# Designing a nanobody against a TACK-group ferredoxin

An asparagine in a surface loop is the hub of this site on a ferredoxin from the TACK group of archaea. All three binding loops (CDRs) of the starting nanobody touch it.

Target: MAISVDIKACSGCGTCELVCALKHFGVHNPRKSAIRIMPPTSDRPWNVPVVCRQCAKPKCAEECPVNAIYKAEGGVVLVDQESCIGCRACAEACPFGAIFFHPEVLSPIKCDLCGGEPECVKWCPTGALSLKNPLALGDEARQRTARAMTGVLR

Starting nanobody: QVQLVESGGGLVQAGGSLRLSCAASGSFKDIKSMGWYRQAPGKQRELVAVIRNNGSTYYADSVEGRSTISSDNAKNTVYLQLSSLKPEDTAVYYCNALVELPEYPGYHRYYWGQGTQVTVSS

A model of the two together, with the target as the first chain:
């Protein structure tokens, strides 16, 4: 399971950042959020929610020198906070920049899906965020393509 | 299911040495890493050393230069040699392992031992 992002639907409101920080740290500080909205630039004129993609072969786990980061049952990538040494190797290893640090927090701030009921999905006003199985998303796209081809042949 | 059993703790004089052992038993496909942690009264559990299945090791600054972690893969056992022991090393020492179970290939789970007491007298 992973947070699916529909960039076209994202308004950039930042609600996801606030509820994520509230859930995990009890504060409305977006700098303590595991999901971050990258605002538009001249070269990229849309909002981009950046959040852990729950990779099948997570680079952050591979580069953790103490194996504090691992892939658990159900495919969620977790950080064992008691094992973490604060070295930041995981943030450097993530190809999506989806692992964050805050001066007041010793361990990495990374999406853990809120135990299967993500607050960012619940409170997203436009439906830009959803909880989906990455394998099912790929299969749905393949089935859509197959249905379109079936219609052509009929 | 996996069990970790620590041994080798006890009372030792300051400046002395101890060798801790942790044996893993049960049903597992692979052990990705084994590590040693310690918890002194009133303090949070902290890392001491980790050895990964690729042979790489990591040591906390507090024990670097006076500790060695090693493994015997044939026995699924990890060892921690501590030397130049100080009263500040007094703690319960816990072993952990990050394990791949045969029922869940590609996925991992942490297991922890029950701990062994190390007491360093001045």
């Amino acid at each position: 399971m992973a947070i699916s992002v529909d960039i076209k639907a994202c308004s950039g409101c930042g609600t996801c950042e606030l509820v994520c920080a509230l859930k995990h740290f009890g504060v409305h500080n977006p700098r303590k959020s595991a999901i971050r909205i990258m605002p538009p630039t001249s070269d990229r004129p849309w909002n981009v929610p950046v959040v852990c993609r729950q990779c099948a072969k997570p680079k952050c786990a591979e580069e953790c020198p103490v194996n504090a980061i691992y892939k658990a049952e159900g495919g969620v990538v977790l950080v064992d906070q008691e094992s973490c040494i604060g070295c930041r190797a995981c943030a450097e290893a993530c190809p999506f920049g989806a692992i964050f640090f805050h001066p007041e927090v010793l361990s990495p701030i990374k999406c853990d899906l809120c135990g299967g009921e993500p607050e960012c999905v619940k409170w997203c006003p436009t439906g830009a965020l959803s909880l989906k199985n990455p394998l099912a998303l790929g299969d749905e796209a393949r089935q859509r393509t197959a249905r379109a081809m079936t219609g052509v042949l009929r | 299911q996996v069990q970790l059993v620590e041994s080798g703790g006890g009372l030792v004089q300051a400046g002395g040495s101890l060798r801790l052992s942790c044996a893993a038993s049960g049903s597992f496909k692979d052990i990705k890493s084994m590590g040693w942690y310690r918890q002194a009264p009133g303090k949070q559990r902290e890392l001491v050393a980790v050895i990964r299945n690729n042979g790489s090791t990591y040591y906390a600054d507090s024990v670097e230069g006076r500790s060695t972690i090693s493994s015997d893969n044939a026995k699924n056992t990890v060892y921690l040699q501590l030397s130049s022991l100080k009263p500040e090393d007094t703690a319960v020492y816990y072993c952990n392992a990050l394990v791949e179970l045969p029922e869940y290939p590609g996925y991992h789970r942490y297991y922890w031992g029950q701990g062994t007491q190390v007491t360093v007298s001045s």

Every structure and binding effect here is a computational prediction, with no experimental measurement behind it. Numbering is sequential along each chain and follows no antibody scheme.

That asparagine is target N67. Around it lie hydrophobic V66, Y70 and I85 and acidic E73, D80 and E82. Each round mutates the reference, meaning the best nanobody so far, and is compared with it. Mutated positions always belong to the binder.

## Round 1

S33 in CDR1 hydrogen-bonds to target N67, while L98 in CDR3 rests against target N67 and Y70. What happens with S to I at position 33 and L to D at position 98?

Result: The modelled interface deteriorates sharply, and both mutations are dropped. No reliable pose emerges. Losing a hydroxyl or putting charge in a hydrophobic contact could each be responsible.

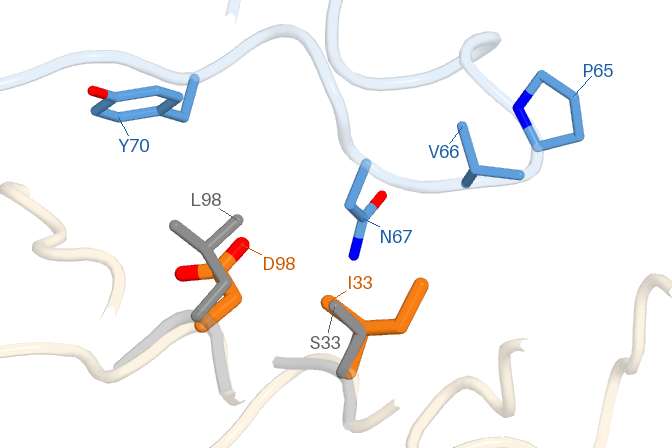
S to I at position 33 and L to D at position 98, overlaid on the earlier pose near target P65, V66, N67 and Y70, with old side chains gray, new ones orange and target residues blue. Only one of the repeated predictions is pictured each time, with dashes for its possible hydrogen bonds; the description keeps to bonds found in a majority of the models.

## Round 2

Y104 in CDR3 lies against target E73. How does Y to K at position 104 fare?

Result: Computed binding goes up, and this variant becomes the reference. Lysine keeps the contact and adds a salt bridge, while binder L101 also reaches E73. Pairing opposite charges probably explains the gain.

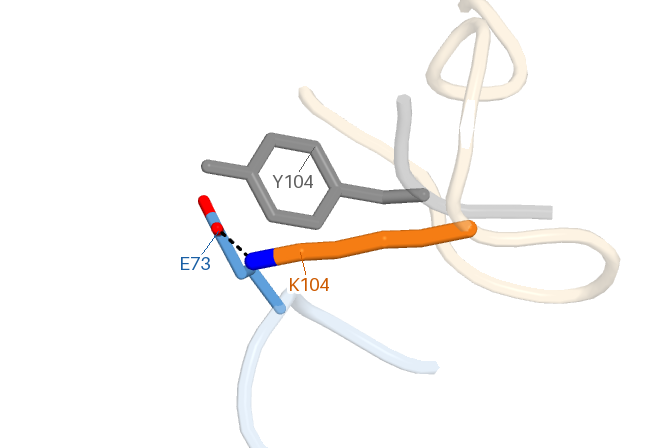
Y to K at position 104, beside target E73.

## Round 3

In CDR2, R52 hydrogen-bonds to target N67 and the backbone of E62 and C64, and Y58 covers target P65, V66 and I85. What follows from R to N at position 52 with Y to W at position 58?

Result: The pair is expected to reduce affinity greatly and is discarded. N52 still bonds to N67 but trades its backbone partners for P65, and W58 loses P65. Binder S33 also loses its hydrogen bond. Asparagine may be too short, or tryptophan too bulky.

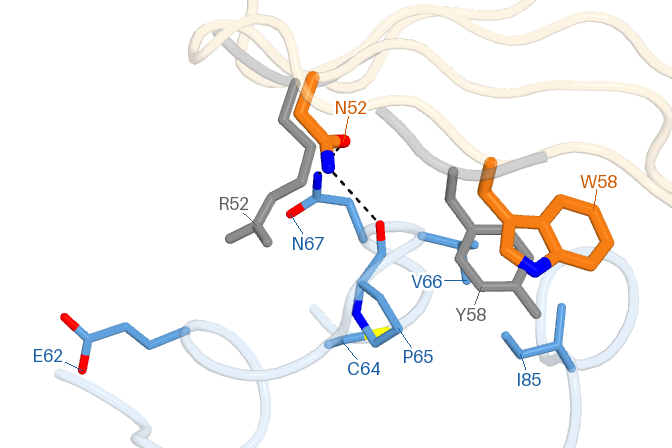
R to N at position 52 and Y to W at position 58, with target E62, C64, P65, V66, N67 and I85.

## Round 4

R52 reaches target E62, C64 and N67, while Y107 in CDR3 lies along target K71, A72, E73 and G75. What about R to K at position 52 and Y to E at position 107?

Result: The modelled interface improves, and both mutations enter the reference. K52 retains the bonds to C64 and N67. E107 hydrogen-bonds to the backbone of target G74 and G75, plausibly because glycines leave their backbone accessible. Neither mutation can be credited alone.

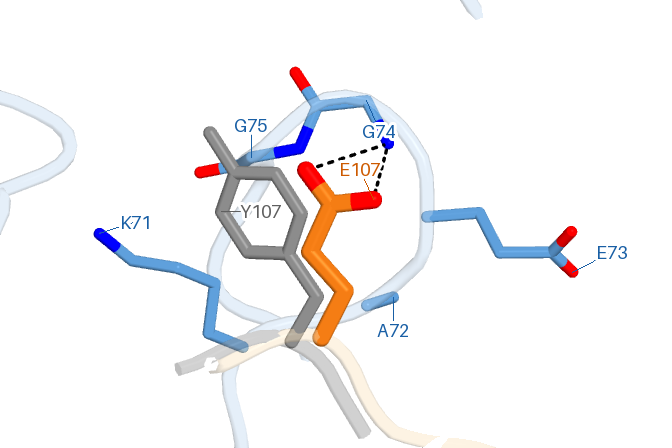
Y to E at position 107, beside target K71 through G75.

## Round 5

K32 in CDR1 only grazes target N67, and H108 in CDR3 hydrogen-bonds to the backbone of target K71. How do K to S at position 32 and H to Y at position 108 affect things?

Result: Together they are expected to enhance affinity, and both are kept. S32 adds a hydrogen bond to N67. Y108 preserves the backbone pairing with K71 and leans on target Y70. Either new contact could account for the gain.

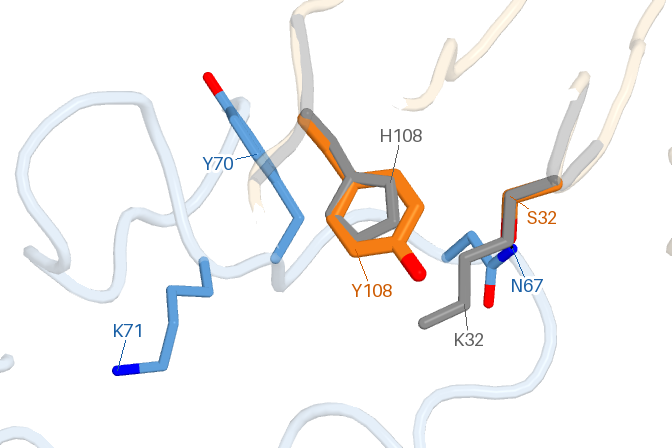
K to S at position 32 and H to Y at position 108, with target N67, Y70 and K71.

## Round 6

P102 in CDR3 has no lasting contact with the target. What does P to L at position 102 do?

Result: Computed binding is essentially unchanged, so the reference stands. Leucine finds no stable partner either, suggesting that this position lies outside the interface.

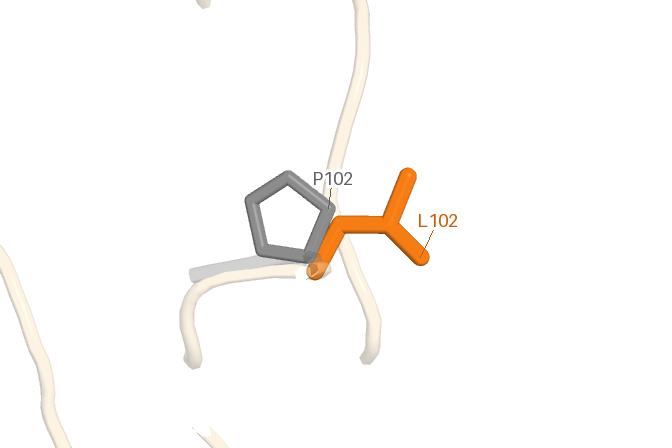
P to L at position 102, with no target residue near enough to draw.

## Round 7

In CDR3, L98 touches target N67 and Y70, and L101 touches target E73. What comes of L to I at position 98 and L to N at position 101?

Result: Computed binding goes down steeply, and neither mutation is retained. The variant has no dependable pose. Isoleucine's earlier branch point may fit poorly, or asparagine may give up useful packing.

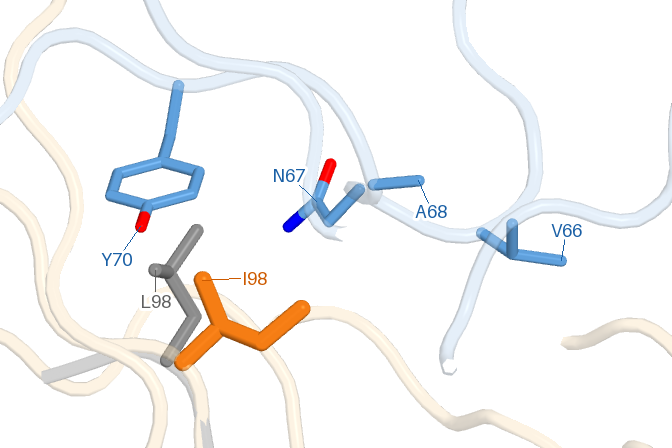
L to I at position 98, overlaid on the earlier pose near target V66, N67, A68 and Y70.

## Round 8

S33 bonds to target N67, and V50 in CDR2 sits against target V66. What happens with S to Y at position 33 and V to P at position 50?

Result: The modelled interface deteriorates severely, leaving the reference in place. The nanobody cannot be positioned with confidence. Tyrosine could crowd N67, and proline could distort the binder strand carrying position 50.

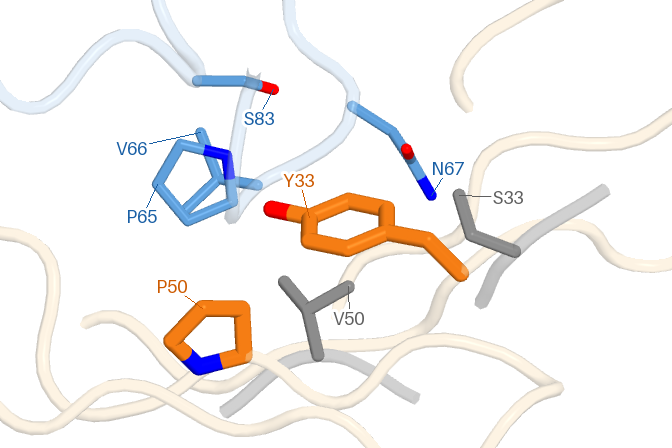
S to Y at position 33 and V to P at position 50, with target P65, V66, N67 and S83.

## Round 9

S32 hydrogen-bonds to target N67. How does S to F at position 32 fare?

Result: This mutation is expected to reduce affinity substantially and is set aside. The ring touches N67 but cannot hydrogen-bond to it. Farther off, binder R109 loses its salt bridge to target E73, hinting that the rigid ring shifts the pose.

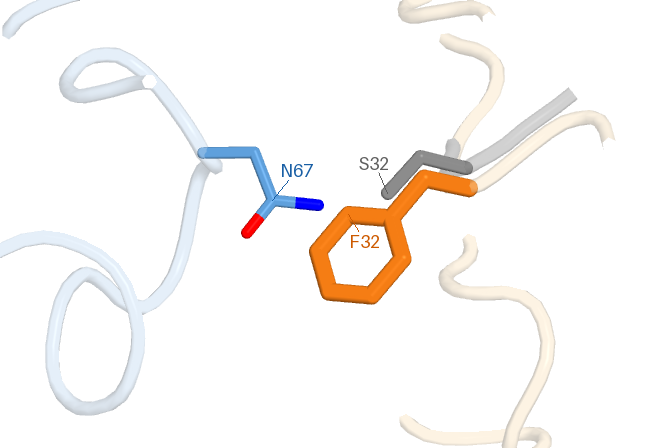
S to F at position 32, beside target N67.

## Round 10

S33 bonds to target N67, and R109 in CDR3 forms a salt bridge with target E73. What follows from S to V at position 33 and R to D at position 109?

Result: Computed binding goes far down, and the pair is dropped. No trustworthy pose is found. Valine lacks the hydroxyl and aspartate would face a like charge, so either could be at fault.

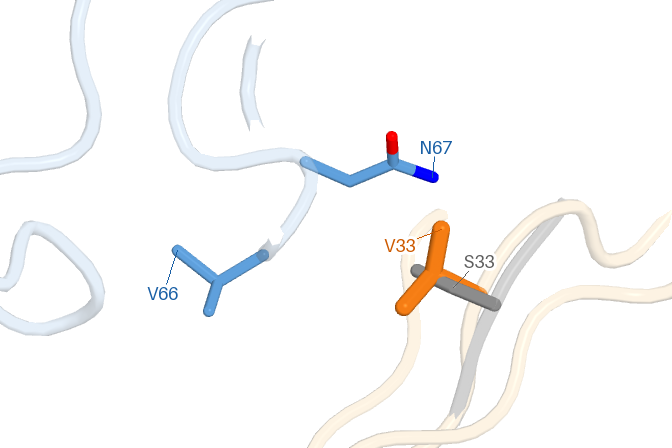
S to V at position 33, overlaid on the earlier pose near target V66 and N67.

## Round 11

E107 bonds to the backbone of target G74 and G75. Y110, also in CDR3, bonds to the backbone of target V66 and N67 and touches Y70 and D80. What about E to D at position 107 with Y to F at position 110?

Result: The modelled interface deteriorates badly, so neither carries forward. The shorter D107 loses both glycines and bonds to the backbone of target E73, close to that residue's negative charge. F110 still packs but makes no hydrogen bonds. Both effects may contribute.

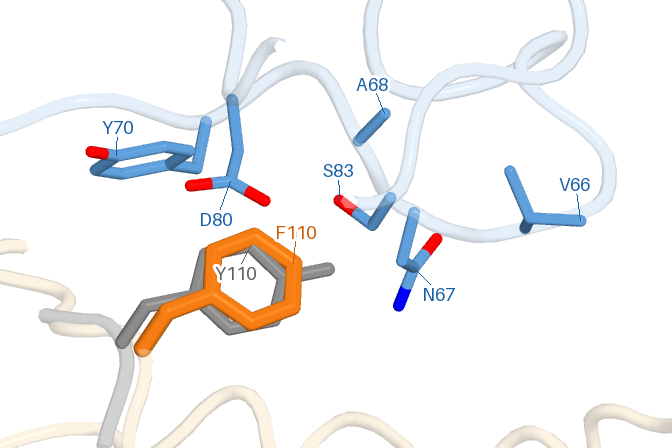
Y to F at position 110, among target V66, N67, A68, Y70, D80 and S83.

## Round 12

E107 lies along target A72, E73 and G74, bonding to the glycine backbone. What does E to P at position 107 do?

Result: A large reduction in affinity is expected, and the reference stays. With no reliable pose, the cause is uncertain. Proline cannot make those bonds and may bend CDR3 just before the backbone pairing at position 108.

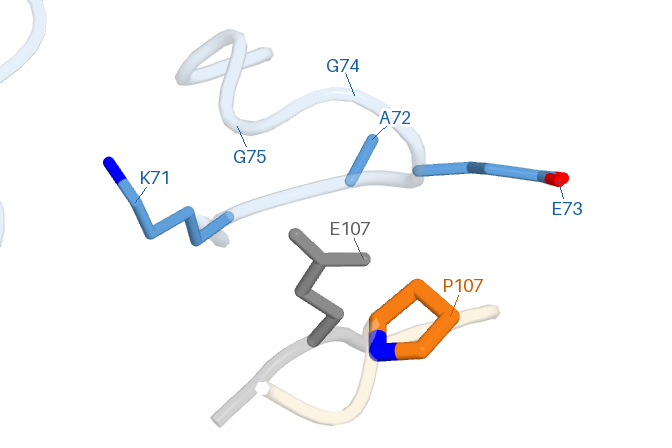
E to P at position 107, beside target K71 through G75.

## Round 13

S33 bonds to target N67, and E107 to target G74 and G75. What happens when S to T at position 33 accompanies E to P at position 107?

Result: Computed binding again goes down sharply, with no convincing pose, and both are discarded. Proline does this alone, so the round says little about threonine.

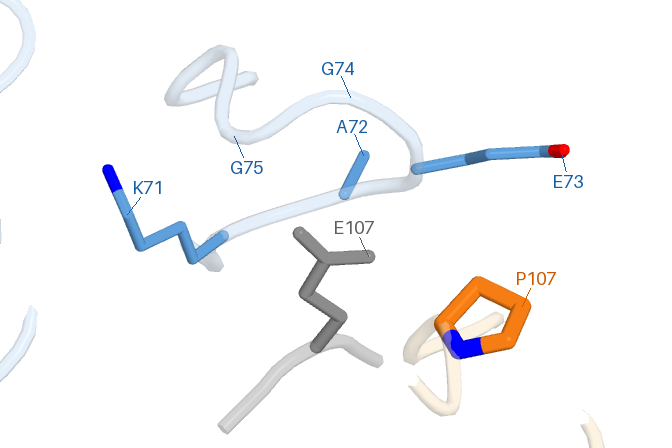
E to P at position 107, with target K71, A72, E73, G74 and G75.

## Round 14

Y110 bonds to the backbone of target V66 and N67 and rests against Y70 and D80. How does Y to R at position 110 fare?

Result: The modelled interface improves, giving a new reference. Arginine keeps the N67 backbone bond and the packing on Y70 and D80, and adds a salt bridge to D80. That charge pair likely outweighs the lost V66 bond.

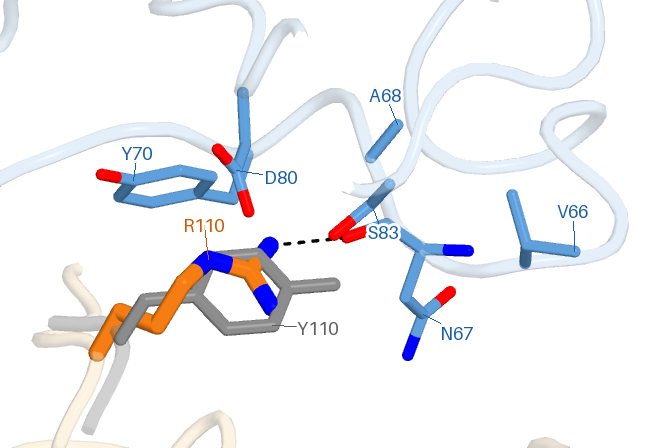
Y to R at position 110, among target V66, N67, A68, Y70, D80 and S83.

## Round 15

L98 nestles against target N67 and Y70. What comes of L to T at position 98?

Result: Computed binding goes down, so leucine stays. Threonine hardly reaches either partner, and is probably too small and polar to fill the space.

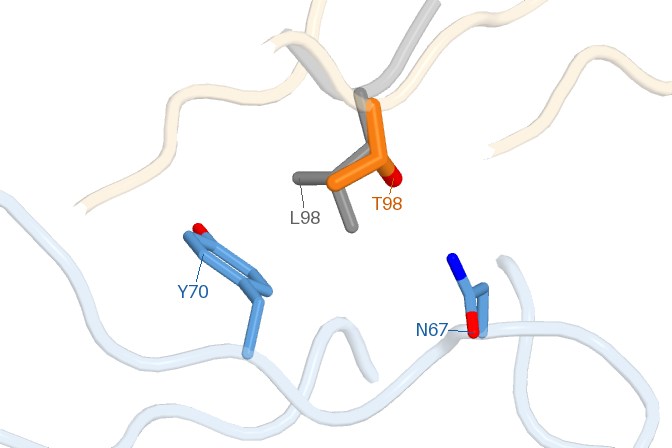
L to T at position 98, beside target N67 and Y70.

## Round 16

K104 forms a salt bridge with target E73, and E107 bonds to target G74 and G75. What about K to H at position 104 and E to Q at position 107?

Result: The modelled interface holds about steady, and the reference is retained. H104 touches E73 without a salt bridge, while Q107 keeps the G74 bond. Removing a negative charge near E73 may offset the lost bridge.

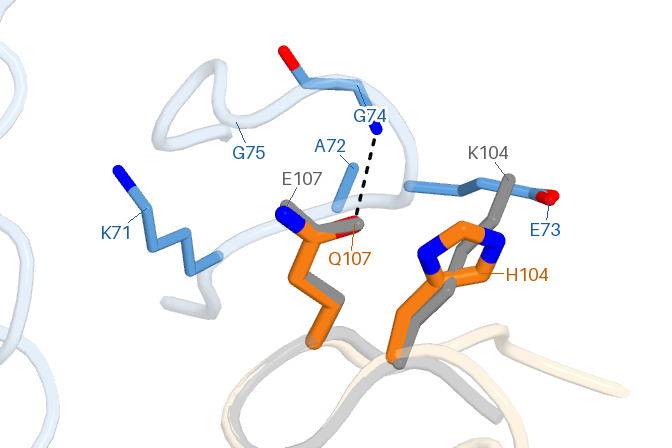
K to H at position 104 and E to Q at position 107, beside target K71 through G75.

## Round 17

L98 sits against target N67 and Y70. What does L to F at position 98 do?

Result: Phenylalanine is expected to reduce affinity greatly and is not kept. It touches the same two residues, so the contacts offer little explanation. Binder S33 no longer packs against N67, which may signal crowding.

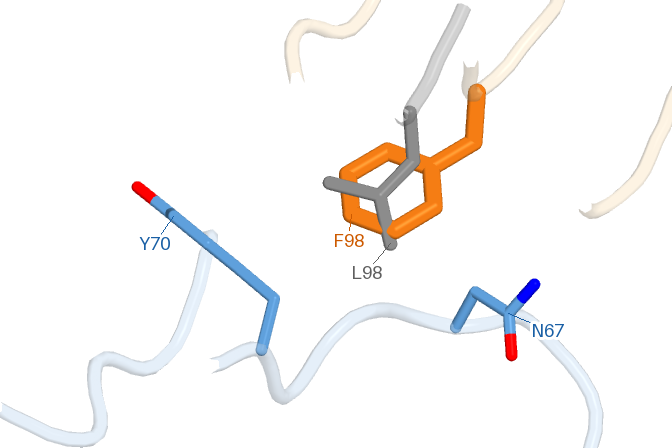
L to F at position 98, beside target N67 and Y70.

## What this target wants

The best design comes from round 14, and its computed binding is far above that of the start, with a confidently predicted interface. It carries S32, K52, K104, E107, Y108 and R110.

Final nanobody: QVQLVESGGGLVQAGGSLRLSCAASGSFKDISSMGWYRQAPGKQRELVAVIKNNGSTYYADSVEGRSTISSDNAKNTVYLQLSSLKPEDTAVYYCNALVELPEKPGEYRRYWGQGTQVTVSS

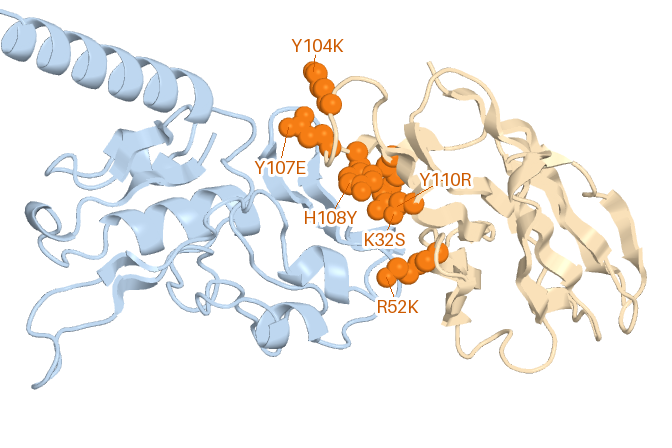
The final complex, with the target pale blue, the binder pale orange and side chains that differ from the start as orange spheres.

Around target N67, the predictions favor hydrogen-bonding partners: serines at binder positions 32 and 33, and a long, basic side chain at 52. Every replacement of S33 fares poorly, though always alongside another mutation. Position 98 prefers leucine against target N67 and Y70, with both smaller threonine and larger phenylalanine lowering computed binding.

Toward the target's acids, the predictions favor positive charge: binder K104 and R109 at E73, R110 at D80, and the untested framework residue R45 at E82. Position 107 seems to suit glutamate, or perhaps glutamine, long enough to reach the target's glycine backbone. Binder Y108 pairs with the backbone of target K71, while V50 and Y58 cover the hydrophobic patch at target V66 and I85.

The predictions argue against phenylalanine at binder position 32 or 98 and proline at 107. Less certainly, since these mutations come only in pairs, they also discourage proline at 50 and aspartate at 98, 107 or 109.